# A Helical Minibinder Against a Bacterial Phasin

The target is a phasin from Hyphomicrobiales, a member of a protein family that coats bacterial polyester storage granules. The chain used here may be one domain of the protein.

Target sequence: MNTPARPPITETLSPLERELLGYVETLMNTLQSGTAQFEALEKRSTDMIERRQAALEGSLKSLIASQATFMNAWLASGNHSSDTASTELAEAFALLEQADAMLETVAPQM

Starting sequence of the 66-residue minibinder: PSREEIVRELERIARGDVDAADVEEMNRLFLEFVAGMNPDSPADVREARRLHKLVWEAAARVIRRR

Predicted starting complex, target first:
Amino acid sequence: MNTPARPPITETLSPLERELLGYVETLMNTLQSGTAQFEALEKRSTDMIERRQAALEGSLKSLIASQATFMNAWLASGNHSSDTASTELAEAFALLEQADAMLETVAPQM
Amino acid sequence: PSREEIVRELERIARGDVDAADVEEMNRLFLEFVAGMNPDSPADVREARRLHKLVWEAAARVIRRR
Repeated sequence: MNTPARPPITETLSPLERELLGYVETLMNTLQSGTAQFEALEKRSTDMIERRQAALEGSLKSLIASQATFMNAWLASGNHSSDTASTELAEAFALLEQADAMLETVAPQM
Repeated sequence: PSREEIVRELERIARGDVDAADVEEMNRLFLEFVAGMNPDSPADVREARRLHKLVWEAAARVIRRR
């Protein structure tokens, strides 16, 4: 069963038909470009959130390590091991600075 | 106690002539702040770091006096 015939491809398009086809092509290209730009923006936003969350997690891990080292230094000081306590306090401070530095790398607006 | 009260008390002790018992109380207050903070908040993590430094500085002074 045949559908109504389409115009043969060898026939020239009217000036109006060429303008309408050009308009449709322009709309499709504009839509494709807009979709690509939106997808790129979504990916950049997701990547930034993931980096911020990883840095925050790392900063928290370093803070926990600093607290544990501080407790060891304090106990060592109470047991008359002052040189060990001073060394461990310096290590605890370095871990605390590392936690702050990791947070600063991904939170420039703060 | 609220987080503001914890911070205020820790800072009050830090301003005084801190001894070993004071360092232990400051550490207790710091840990209480950490237990109540939002770990997903960069501002809360920054404040926890600041408070821990106060405890660290007080402890260093006590150790150096020994």

The site is mostly helical. It spans two stretches of the target, Arg52 to Ser77 and Ala85 to Pro108, and mixes aliphatic, aromatic and polar side chains. All structures and binding changes described here are computed, and none is confirmed by measurement.

Each candidate is made from the best design so far, called the parent sequence, and is compared with it. Substitutions always refer to the binder.

## The binder's tail and its second and third helices

The predicted verdict on R66I, at the binder's final residue, is reduced binding. A charged loop side chain becomes a branched hydrophobic one. Neither the starting design nor this candidate can be placed reliably on the target, so contacts cannot explain the decline.

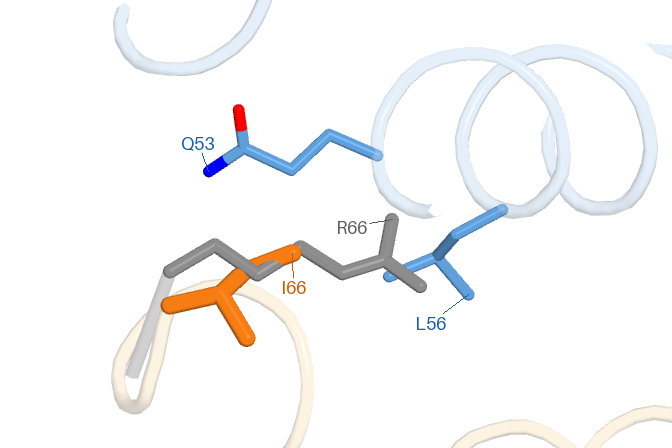
R66I near target Gln53 and Leu56, with the old binder laid onto the new pose, the old side chain gray, the new one orange and target residues blue. Dashes in these pictures mark polar contacts in a single prediction; the text follows the consensus of the predictions, so the two can differ.

The H52G candidate's modelled grip on the target is looser than before. Glycine removes an imidazole ring from helix 3 and generally destabilizes helices. Either effect could matter, but the binding geometry remains uncertain.

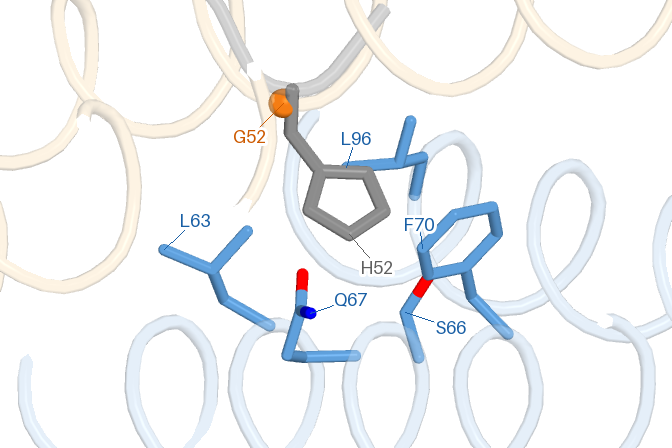
H52G with target Leu63, Ser66, Gln67, Phe70 and Leu96.

Next the binder carries A59L, and it is predicted to underperform the parent sequence. Leucine suits a helix and adds hydrophobic bulk to helix 3, yet no dependable arrangement of the two chains emerges.

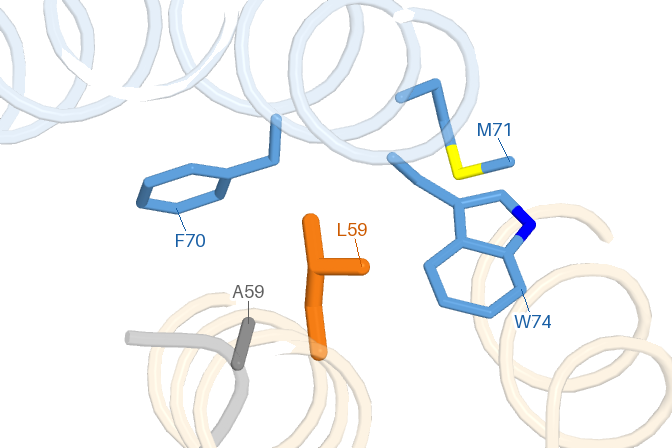
A59L with target Phe70, Met71 and Trp74.

Per the model, binding after R46P moves downward. Proline cannot donate a backbone hydrogen bond and may distort helix 3, an inference from chemistry alone because the complex is still poorly defined.

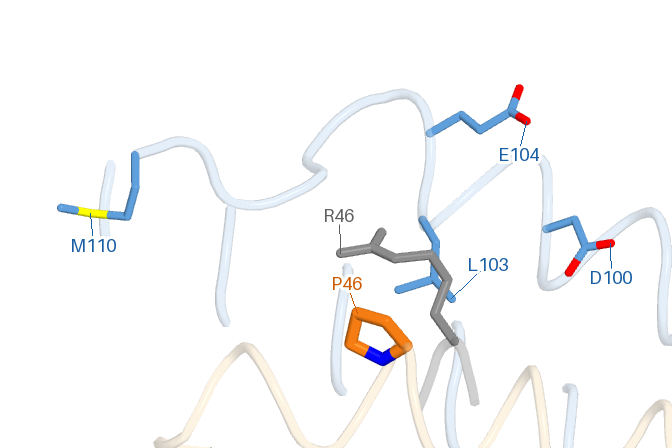
R46P with target Asp100, Leu103, Glu104 and Met110.

The A20M candidate is expected to bind less avidly than the parent sequence. A longer, flexible hydrophobic side chain on helix 2 leaves the binder's placement unsettled, with no trustworthy contacts to interpret. The starting design remains the parent sequence.

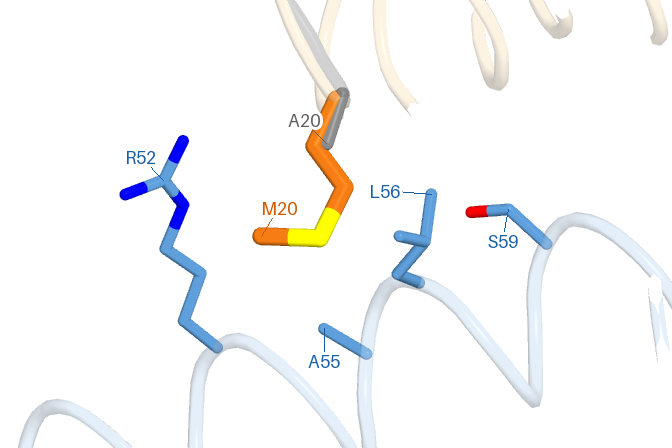
A20M near target Arg52, Ala55, Leu56 and Ser59, with the old binder laid onto the new pose.

## Opposite target Asp100 and Trp74, and the ends of the site

The computed verdict on R49N is greatly improved binding. The binder now takes a well-defined position, with its Asn49, on helix 3, hydrogen bonding to target Asp100. A short, neutral amide probably fits a space that accommodates the long arginine poorly. R49N is carried forward.

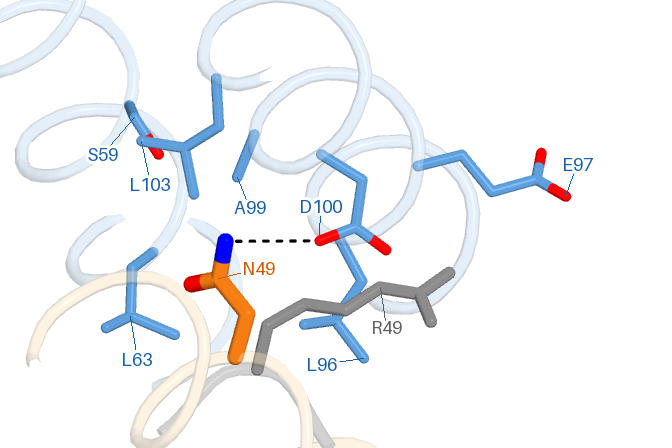
R49N with target Ser59, Leu63, Leu96, Asp100 and Leu103.

The V23L candidate's predicted grip is far looser than before. In the parent sequence, Val23 on helix 2 rests against target Trp74; with leucine, the binder no longer has a reliable placement. The longer side chain may be hard to accommodate in this version of the interface.

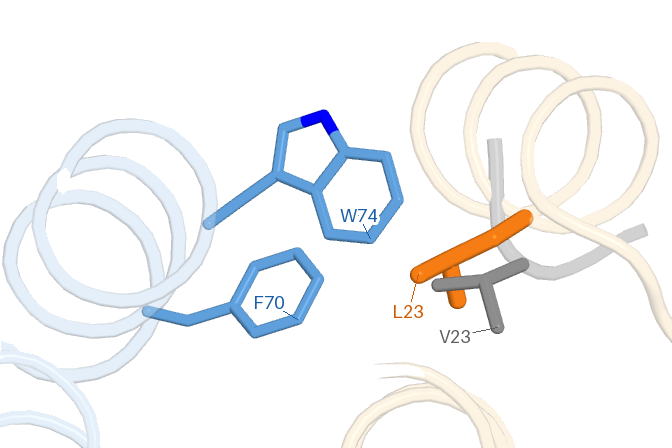
V23L with target Phe70 and Trp74.

Carrying P42I/R66Q, the binder outperforms the parent sequence in predicted binding. Near the start of helix 3, Ile42 keeps proline's contacts with target Arg52 and Leu56 and also reaches Ala107. In the binder's tail, Gln66 hydrogen bonds to target Ser77, whereas arginine has no consistent partner.

Elsewhere, binder Arg46 trades packing against target Leu103 for a salt bridge with Glu104, and binder Lys53 loses its salt bridge to target Asp100. Better contact at either end of the interface could explain the gain, so neither substitution takes the credit alone. Both are carried forward.

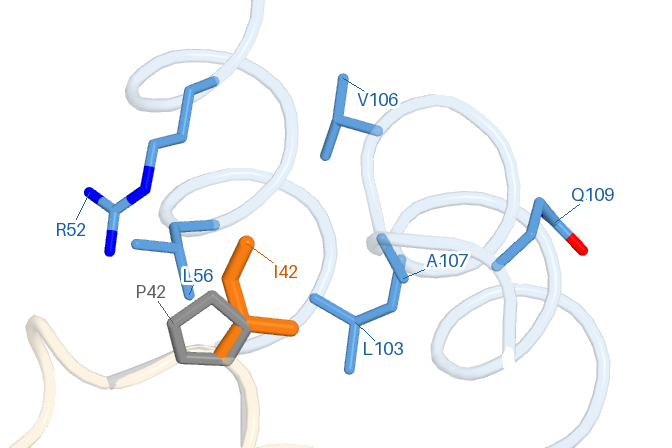
P42I with target Arg52, Leu56, Leu103, Val106 and Ala107.

Per the model, binding after the reversion N49R moves sharply downward. In the parent sequence, Asn49 hydrogen bonds to target Ser59 and Asp100 and lies against Leu96. Arginine keeps the Leu96 contact and forms a salt bridge with Asp100, but gives up the bond to Ser59. Binder Lys53 also leaves target Phe93, while binder Asp40 gains a hydrogen bond to target Gln53. Opposite charge appears to be worth less here than a compact amide able to link both stretches of the site, and Asn49 stays.

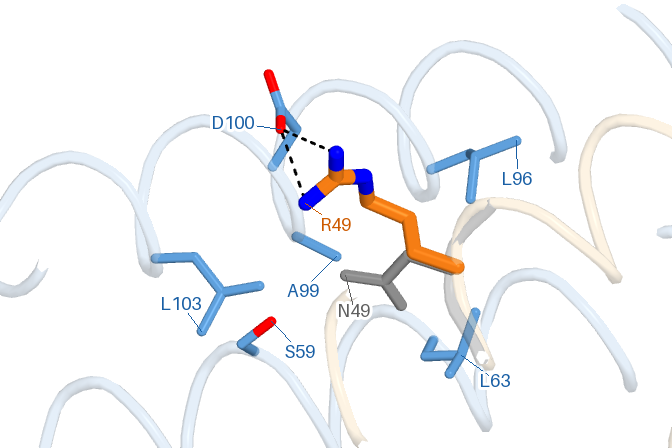
N49R with target Ser59, Leu63, Leu96 and Asp100.

## The aromatic patch and the Leu103 flank

The W56Y candidate is expected to bind less avidly than the parent sequence. Binder Trp56, on helix 3, sits against target Leu89 and Phe93 and hydrogen bonds to the backbone of Leu89. Tyrosine touches the same residues without that bond. Binder Arg46 regains target Leu103, but position 56 gains no partner in exchange for its loss, which may explain the decline.

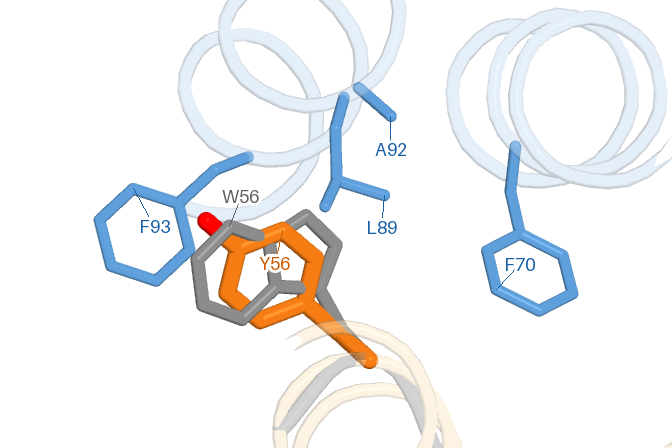
W56Y with target Phe70, Leu89, Ala92 and Phe93.

The predicted verdict on A20E is essentially unchanged binding. Alanine and glutamate both contact target Trp74 from helix 2. The position probably lies near enough to the rim for the carboxylate to remain in water. The parent sequence keeps Ala20.

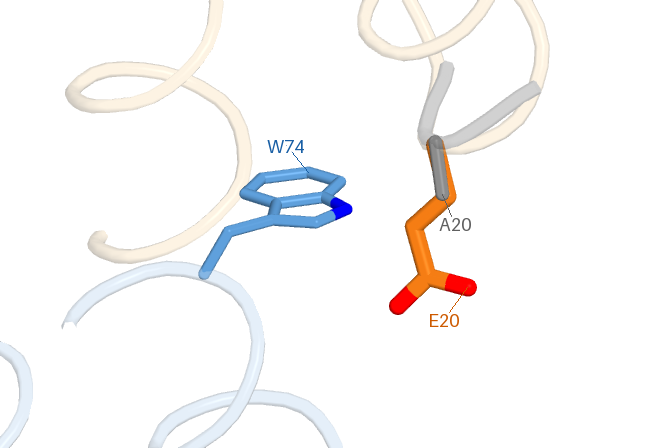
A20E with target Trp74.

The I42M/A59S candidate's modelled grip is about as tight as before. Binder Met42 retains target Arg52 and Leu56 and exchanges Ala107 for Leu103. Farther along helix 3, binder Ser59 meets target Phe70 and Trp74 just as alanine does, while binder Lys53 loses touch with target Phe93. Both substitutions roughly preserve size, which may be why the pair is tolerated. Neither is retained.

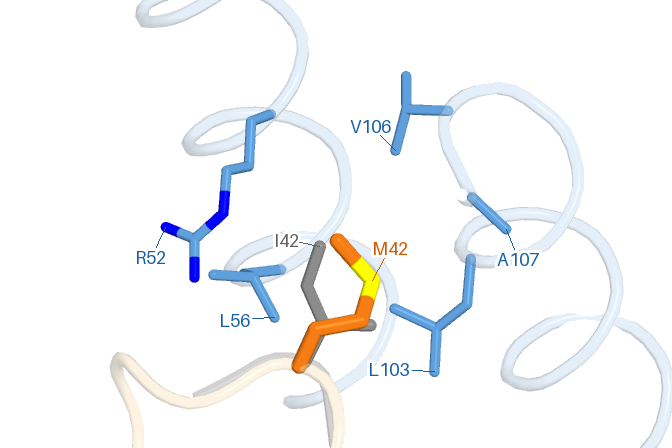
I42M with target Arg52, Leu56, Leu103, Val106 and Ala107.

With R46W/K53V, both on helix 3, the binder is predicted to fall far short of the parent sequence. Trp46 replaces the salt bridge to target Glu104 with a hydrogen bond to Asp100 and packing against Leu103 and Ala107. Binder Val53 only grazes target Leu96, whereas the longer lysine lies along both Phe93 and Leu96.

Other binder residues are disturbed too: Asn49 loses its hydrogen bond to target Asp100, Ile42 parts from target Ala107, and His52 stops packing against target Ser66. The indole may compete for Asp100, or valine may be too short and too poor a helix former. The pair does not separate these possibilities.

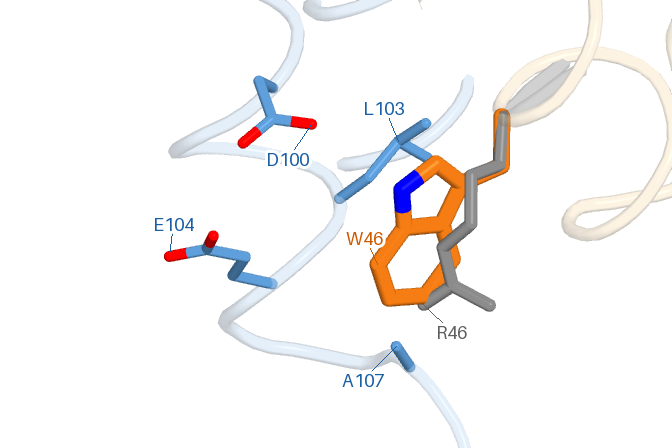
R46W with target Asp100, Leu103, Glu104 and Ala107.

Computed binding after W56L moves upward relative to the parent sequence. Binder Leu56 gives up tryptophan's packing and hydrogen bond at target Leu89, keeps Phe93, and adds Phe70, Ala92 and Leu96. The smaller aliphatic group seems to nest among these nonpolar residues well enough to repay the lost bond, as tyrosine does not.

The surrounding packing also shifts. Binder Val23, Ile42 and Asn49 settle against target Phe70, Leu103 and Asp100, respectively, while binder His52 leaves target Phe70 and binder Lys53 leaves target Phe93. W56L is carried forward.

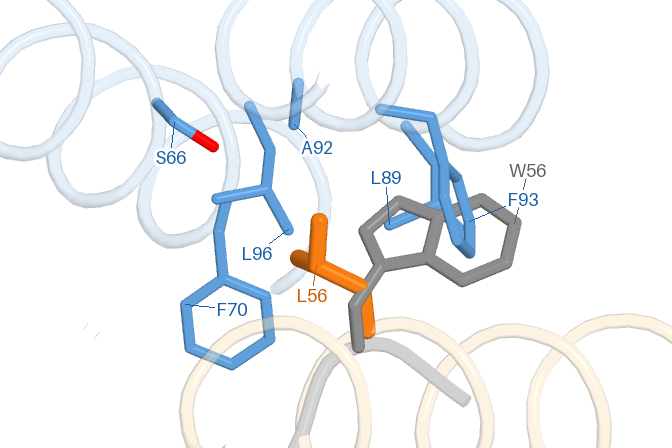
W56L with target Phe70, Leu89, Ala92, Phe93 and Leu96.

## Helix 2 and the early turns of helix 3

The N27Q candidate is expected to bind about as well as the parent sequence. On helix 2, Asn27 hydrogen bonds to target Gln67 and touches Phe70; the longer glutamine keeps only the Phe70 contact. Packing of binder Leu31 on target Gln67, and of binder Asn49 on target Asp100, also lapses. The bond to Gln67 thus appears dispensable, though the parent sequence is unchanged.

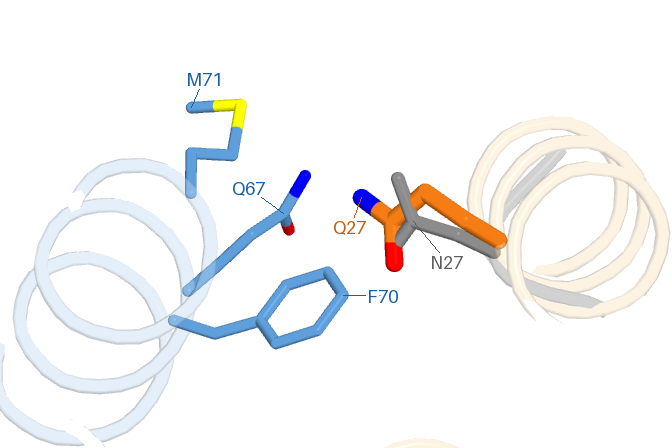
N27Q with target Gln67, Phe70 and Met71.

The V23L/V45T candidate's predicted grip is not appreciably tighter or looser than before. Binder Leu23 keeps valine's contacts with target Phe70 and Trp74, although binder Ala59 loses Trp74. On helix 3, Thr45 is close to valine in shape and still meets target Leu56, Leu60 and Leu103.

V23L alone is very costly in the earlier parent sequence, so its effect evidently depends on context. The smaller residue now at binder position 56 may leave more room, but V45T or P42I/R66Q could also be responsible. The candidate is set aside.

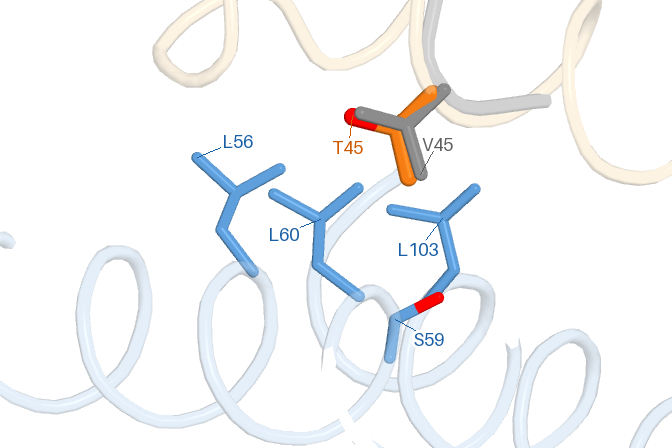
V45T with target Leu56, Ser59, Leu60 and Leu103.

The computed verdict on V23I is about the same binding. Isoleucine keeps valine's branching near the backbone and touches the same target rings, Phe70 and Trp74. Its extra carbon finds no new partner, and Val23 stays.

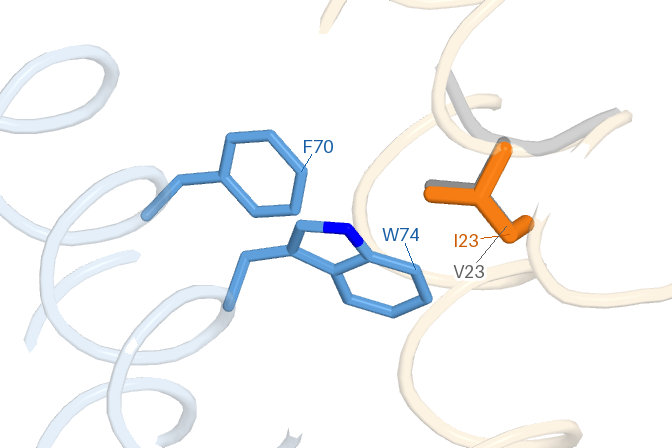
V23I with target Phe70 and Trp74.

Bearing R46E, the binder roughly matches the parent sequence in modelled binding. Glutamate still rests on target Leu103 but forfeits the salt bridge with Glu104. Binder Ile42 and Asn49 also stop packing against target Leu103 and Asp100, respectively. Tolerance of a charge reversal suggests that the bridge contributes little, as is common for ion pairs exposed to water. The substitution is not kept.

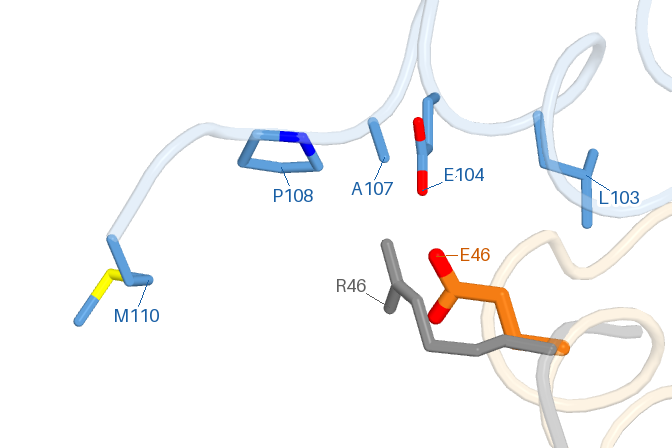
R46E with target Leu103, Glu104, Ala107 and Pro108.

Per the model, binding after R46Y moves neither clearly up nor down. Tyrosine keeps target Leu103 and loses the same contacts as glutamate. Neither an aromatic ring as such nor the missing salt bridge therefore seems sufficient to explain the large decline with R46W/K53V. The binder keeps Arg46.

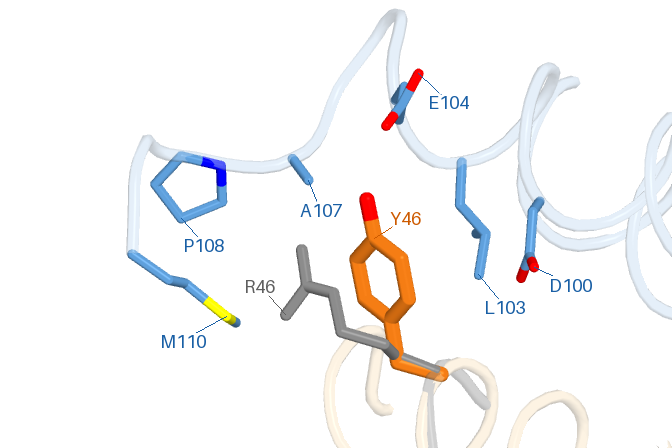
R46Y with target Asp100, Leu103, Glu104 and Ala107.

## The interface as a whole

The best design carries P42I/R49N/W56L/R66Q. It is predicted to bind far better than the starting design, through a well-defined interface.

Final sequence: PSREEIVRELERIARGDVDAADVEEMNRLFLEFVAGMNPDSIADVREANRLHKLVLEAAARVIRRQ

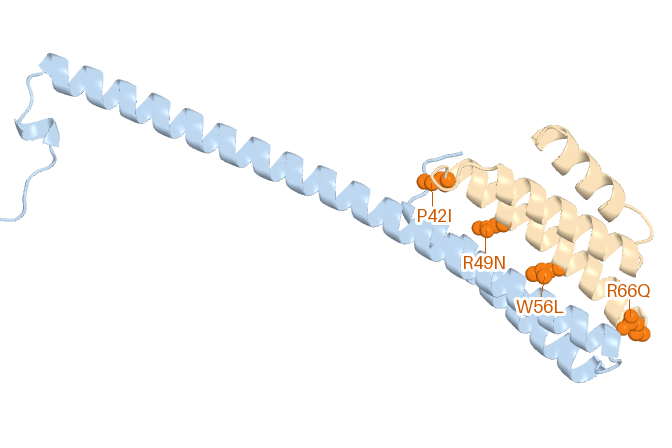
The whole final complex, with the target pale blue, the binder pale orange and the side chains that differ from the start as orange spheres.

The predictions favor a binder that lays helix 3 along the site, with helix 2 helping to cover target Gln67, Phe70 and Trp74. The clearest preference is for a compact amide at binder position 49, hydrogen bonded to target Asp100. At binder position 56, leucine is preferred to tryptophan, and tryptophan to tyrosine, apparently because leucine fits best among target Phe70, Ala92, Phe93 and Leu96. At the two ends, hydrophobic Ile42 and polar Gln66 are favored as a pair, the first against target Leu56, Leu103 and Ala107 and the second bonded to target Ser77.

The predictions also support keeping binder His52, which hydrogen bonds to target Ser66, and a small residue at binder position 59, beside target Phe70 and Trp74. Valine or isoleucine suits binder position 23, whereas leucine there depends on its surroundings. There is latitude, without predicted gain, for glutamate at binder position 20, glutamine at 27, and glutamate or tyrosine at 46.

The predictions weigh most heavily against arginine at binder position 49 and the R46W/K53V combination. They also disfavor glycine at 52, proline at 46 and hydrophobic substitutions A20M, A59L and R66I, although these are tested only in the poorly placed starting design. Overall, they favor intact helices and side chains sized to the target's surface over additional bulk or charge pairing.